User: The target is the bacterial ribonuclease P protein component.

Target sequence: MPSQCFSKVRRLRRRGEFKRVFDLALRTHGRFLSVLMAPNEMGASRLGIVASRKLGDAVRRNRAKRLIREVFRKSSPLLFKSAVDLVVIPRRELFDATYPSLENDFLSAVKRCVARLPADGTR

Starting minibinder: QSEAREMGEDLEDDMYADIFEAFGAALKIVSEEDARELFKALIKIKNKISDKVFAIVEEIEEAEEENQ

Every structure here is a model, and every effect on binding is predicted rather than measured.

The first step changes the binder by A17->L + F20->W + F54->L. What happens?

Expert: Binder A17 grazes target V50 and S52, F20 rests against target R27, H29, S34, L36 and I89, and F54 has no lasting contact. Computed binding goes down sharply, so the start remains the running best. The variant cannot be placed reliably. Crowding at 17 or 20 is plausible, but no single change can be blamed.

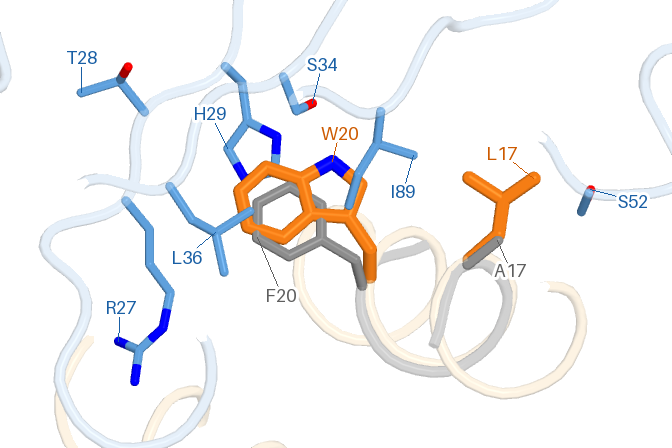
F20->W + A17->L overlaid on the earlier pose near target R27, H29 and S52, with old side chains gray, new ones orange and target residues blue. Dashes in these pictures mark polar contacts in a single prediction; some don't hold up in repeat predictions, and the text doesn't count them.

User: What about D14->K + Y16->A + F54->L?

Expert: Binder D14 forms a salt bridge with target R53 and hydrogen-bonds to its backbone, Y16 lies against target F18, F22 and V50, and F54 has no steady partner. This is expected to be a much weaker binder, with no dependable placement. Charge repulsion and lost aromatic packing could both contribute.

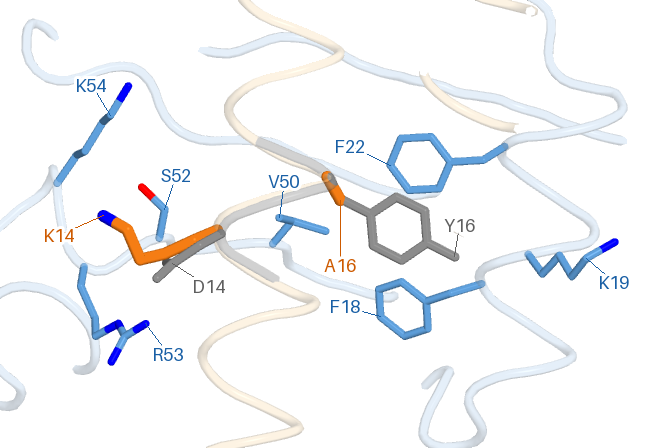
Y16->A + D14->K on the earlier pose, near target F18, F22, V50 and R53.

User: And F20->V alone?

Expert: Binder F20 covers the target's strand residues around L36 and I89. Computed binding drops steeply, and the bound arrangement is uncertain. Valine may be too short to span that surface.

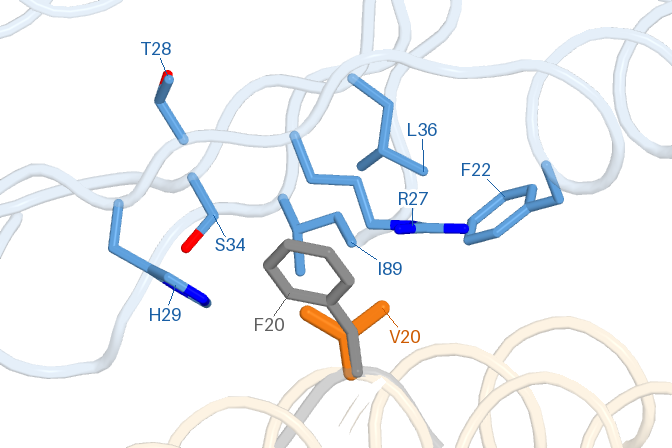
F20->V on the earlier pose, near target R27, H29, L36 and I89.

User: What does R36->N do?

Expert: R36, on the binder's second helix, has no persistent target contact. Computed binding goes up greatly, making this the running best. N36 hydrogen-bonds to target R27, and removing a positive charge near that arginine probably helps too. Salt bridges also shift: binder E12 replaces D51 at target R15, and binder E21 switches from target K54 to R91.

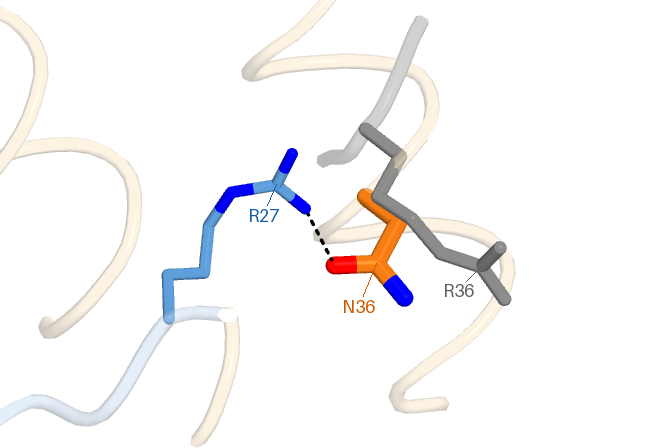
R36->N beside target R27.

User: With N36 kept, how does F39->Y fare?

Expert: Binder F39 now leans on target R27. The variant is expected to be a stronger binder and becomes the running best. Y39 keeps that packing and adds a hydrogen bond to the backbone of target F22, so its hydroxyl likely explains the gain.

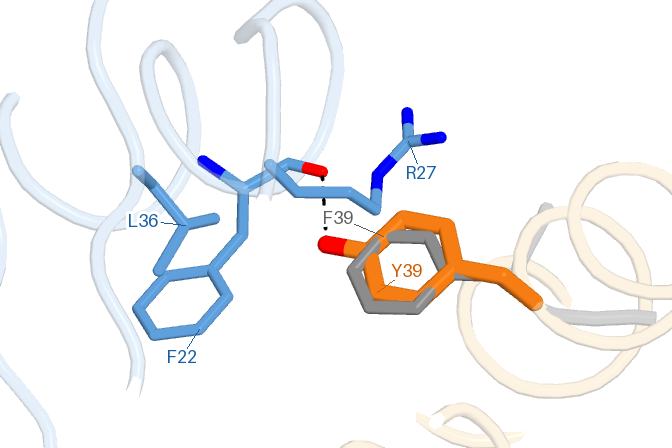
F39->Y with target F22, R27 and L36.

User: Building on N36 and Y39, what about F20->I?

Expert: Binder F20 contacts target F22, R27, S34, L36 and I89, with a backbone hydrogen bond to H29. Computed binding goes far down. I20 retains only target F22, L36 and I89, suggesting that in this setting it leaves too much of the sheet uncovered.

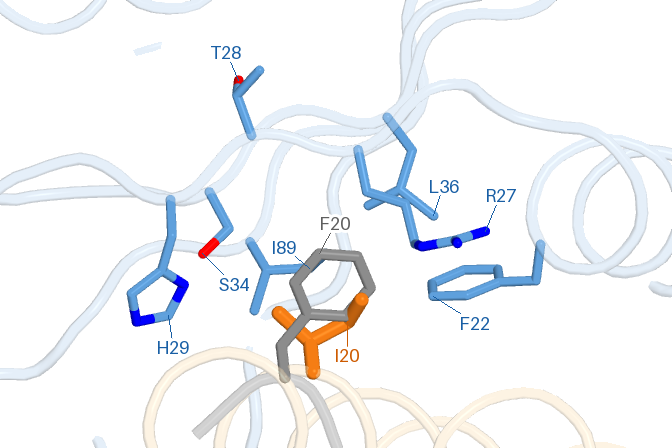
F20->I among target F22, R27, H29, L36 and I89.

User: And E12->K?

Expert: Binder E12 forms a salt bridge with target R15. A much weaker binder is expected. K12 still touches that arginine, but the bridge is gone and binder R5 also sits close, so repulsion is the likely cause.

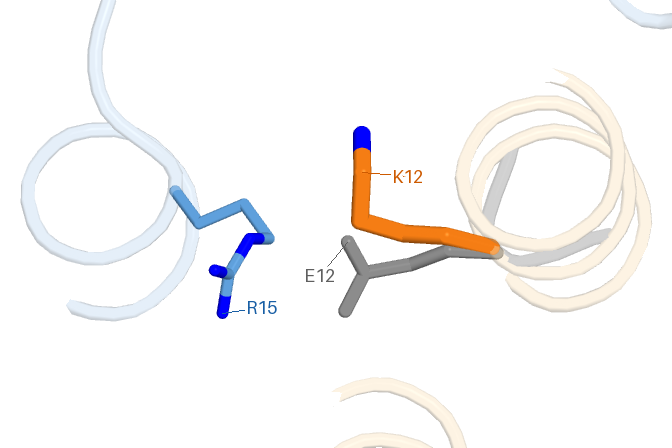
E12->K beside target R15.

User: What comes of A17->M?

Expert: Binder A17 only brushes target S52 and I89. Computed binding is essentially unchanged, so alanine stays. M17 settles against target S52, L55 and I89, but the added contact brings no evident benefit.

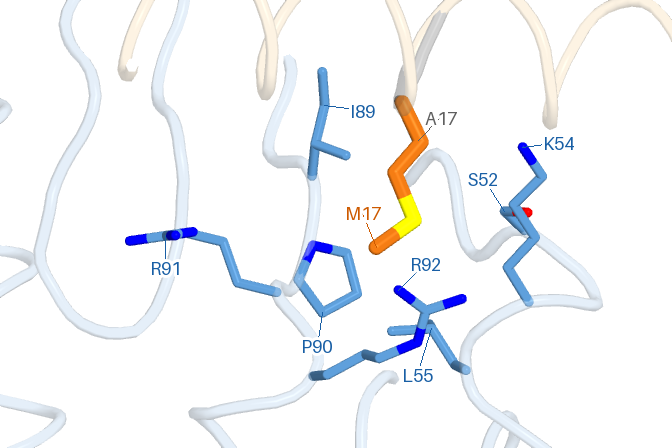
A17->M with target S52, L55 and I89.

User: How about D13->V + F23->L + G24->N?

Expert: Binder D13 rests on target V50, F23 on target R27, and G24 skims target H29. Computed binding falls heavily, and no trustworthy arrangement emerges. Asparagine may crowd position 24, though this step cannot separate the three changes.

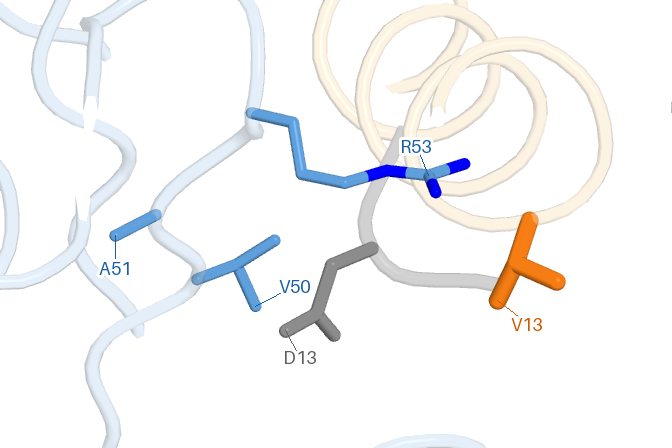
D13->V on the earlier pose, near target V50, A51 and R53.

User: What does F20->Y give?

Expert: Binder F20 fills the patch around target F22, L36 and I89. With tyrosine, the design is expected to be a far weaker binder, and its position is unresolved. The hydroxyl may lack room or a polar partner there.

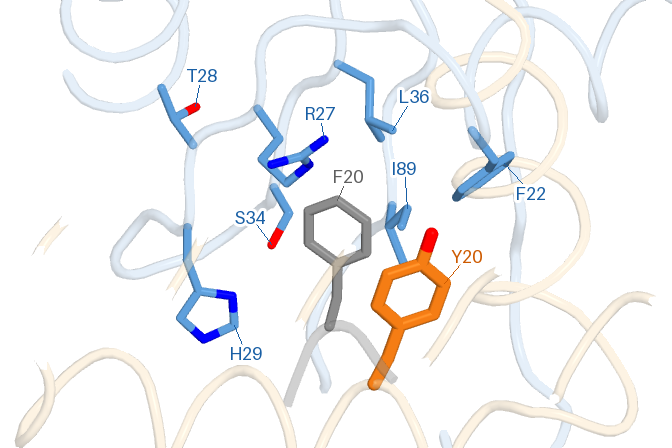
F20->Y on the earlier pose, near target F22, S34, L36 and I89.

User: And E21->H?

Expert: Binder E21 pairs its charge with target R91. Computed binding holds about level, and the running best stands. H21 has no lasting target contact, which suggests this salt bridge is dispensable.

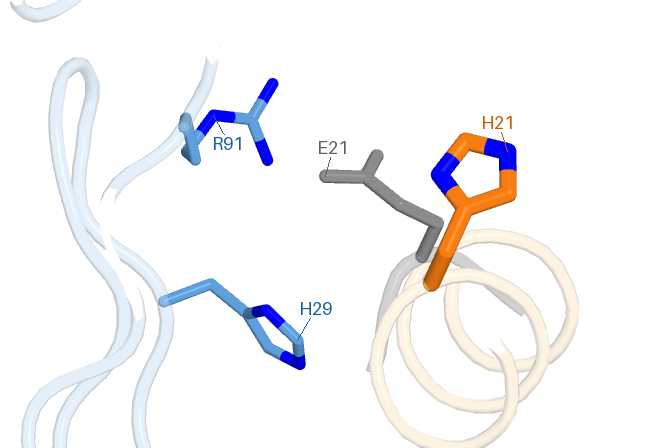
E21->H near target H29 and R91.

User: What happens with D14->E?

Expert: Binder D14 hydrogen-bonds to target S52 and the R53 backbone, and forms a salt bridge with R53. Computed binding goes down a long way. E14 keeps all these interactions, so the contacts do not explain the loss, although the longer side chain might be strained.

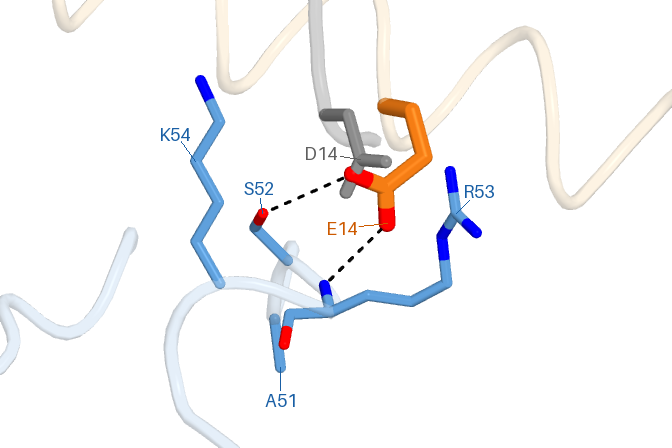
D14->E with target S52, R53 and K54.

User: How does G24->S fare?

Expert: Binder G24 lightly touches target H29. The variant is expected to be a weaker binder. S24 gains a hydrogen bond to that histidine, but salt bridges to target R91 and R116 disappear, as does binder F20's contact with target F22. Even a small side chain may nudge the binder out of position.

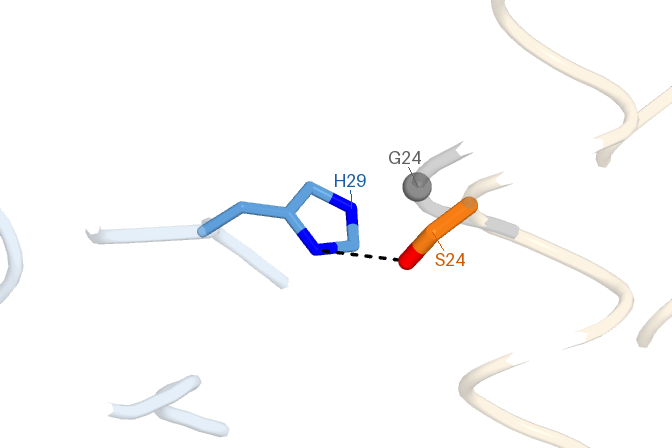
G24->S beside target H29.

User: What about E21->I?

Expert: This replaces the binder's partner for target R91. Computed binding goes down markedly, leaving no reliable placement. Since histidine also loses the bridge and is tolerated, the trouble may be a branched, hydrophobic side chain in polar surroundings.

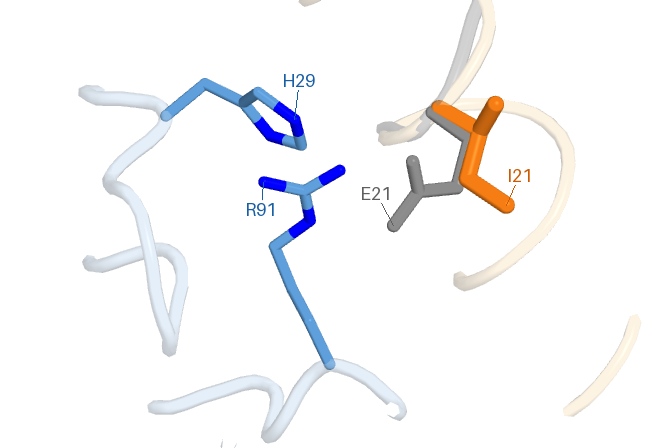
E21->I on the earlier pose, near target H29 and R91.

User: And Y16->W?

Expert: Binder Y16 sits against target F22 and V50. The result is expected to be a much weaker binder. W16 keeps both and reaches target K19, but salt bridges to target R15 and R91 are lost, perhaps because the larger ring shifts the helix.

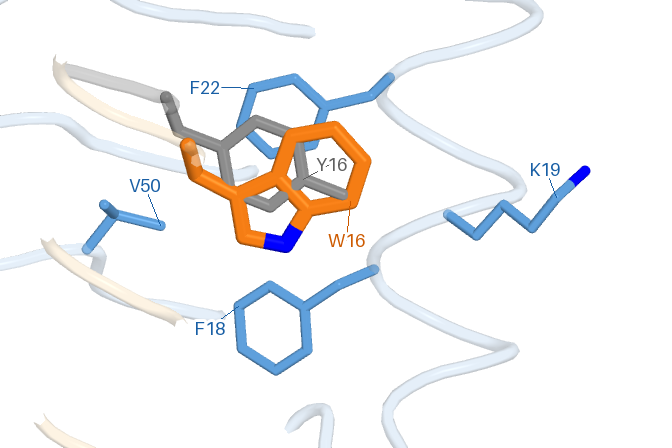
Y16->W among target F18, K19, F22 and V50.

User: What does F20->I + E21->D + F23->H do?

Expert: Binder F20 covers target F22 and the sheet, E21 pairs with target R91, and F23 leans on target R27. Computed binding goes up, and all three changes enter the running best. I20 contacts target F22, R27, L36 and I89, while D21 just grazes target R91. H23 lies against target R27 and H29 and hydrogen-bonds to H29.

Isoleucine alone is strongly disfavored, so its companions matter. H23 plausibly takes over the hold on target H29, but its effect is not isolated from that of D21.

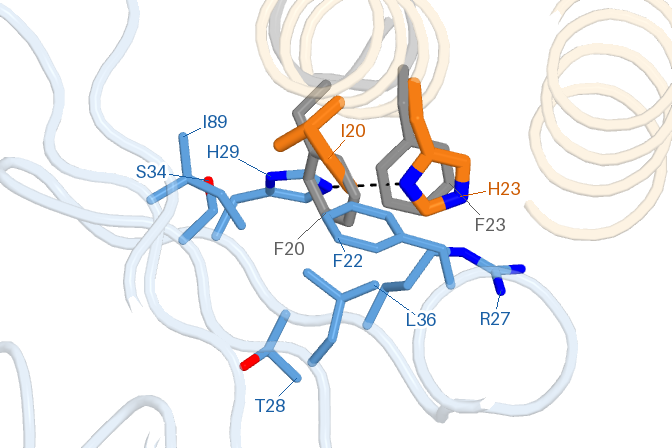
F20->I + F23->H with target F22, R27, H29, L36 and I89.

User: From there, what about D13->N + K48->P + E62->A?

Expert: Binder D13 touches target V50, while binder K48 and E62 have no steady target partners. Computed binding stays about the same, so these changes are not kept. N13 still meets target V50, and the other two remain out of contact. Proline often disrupts helices, but no net cost appears here.

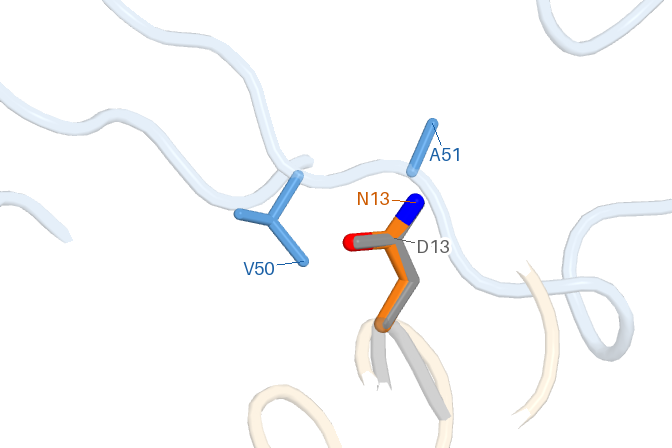
D13->N beside target V50 and A51.

User: Which design is best overall?

Expert: The one carrying F20->I + E21->D + F23->H + R36->N + F39->Y. It is expected to be a much stronger binder than the start, and its interface is modeled with confidence.

Its sequence: QSEAREMGEDLEDDMYADIIDAHGAALKIVSEEDANELYKALIKIKNKISDKVFAIVEEIEEAEEENQ

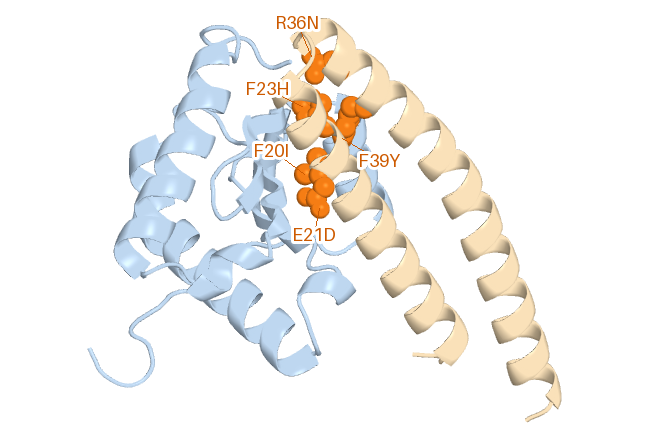
The whole final complex, with the target pale blue, the binder pale orange and side chains that differ from the start as orange spheres.

User: What does this target want from a binder?

Expert: The predictions favor a closely fitted hydrophobic center, surrounded by acidic and hydrogen-bonding groups. On the binder's first helix, that means tyrosine at 16 against target F22, and a nonpolar residue at 20 over target L36 and I89: phenylalanine, or isoleucine when accompanied by D21 and H23. Glutamate at 12 suits target R15, and aspartate specifically at 14 suits target R53. On the second helix, they favor asparagine at 36 for target R27 and tyrosine at 39 for the target's F22 backbone.

They disfavor positive charges facing the target's arginines, tryptophan at 16, valine, tyrosine or unaccompanied isoleucine at 20, isoleucine at 21, and serine in place of glycine at 24.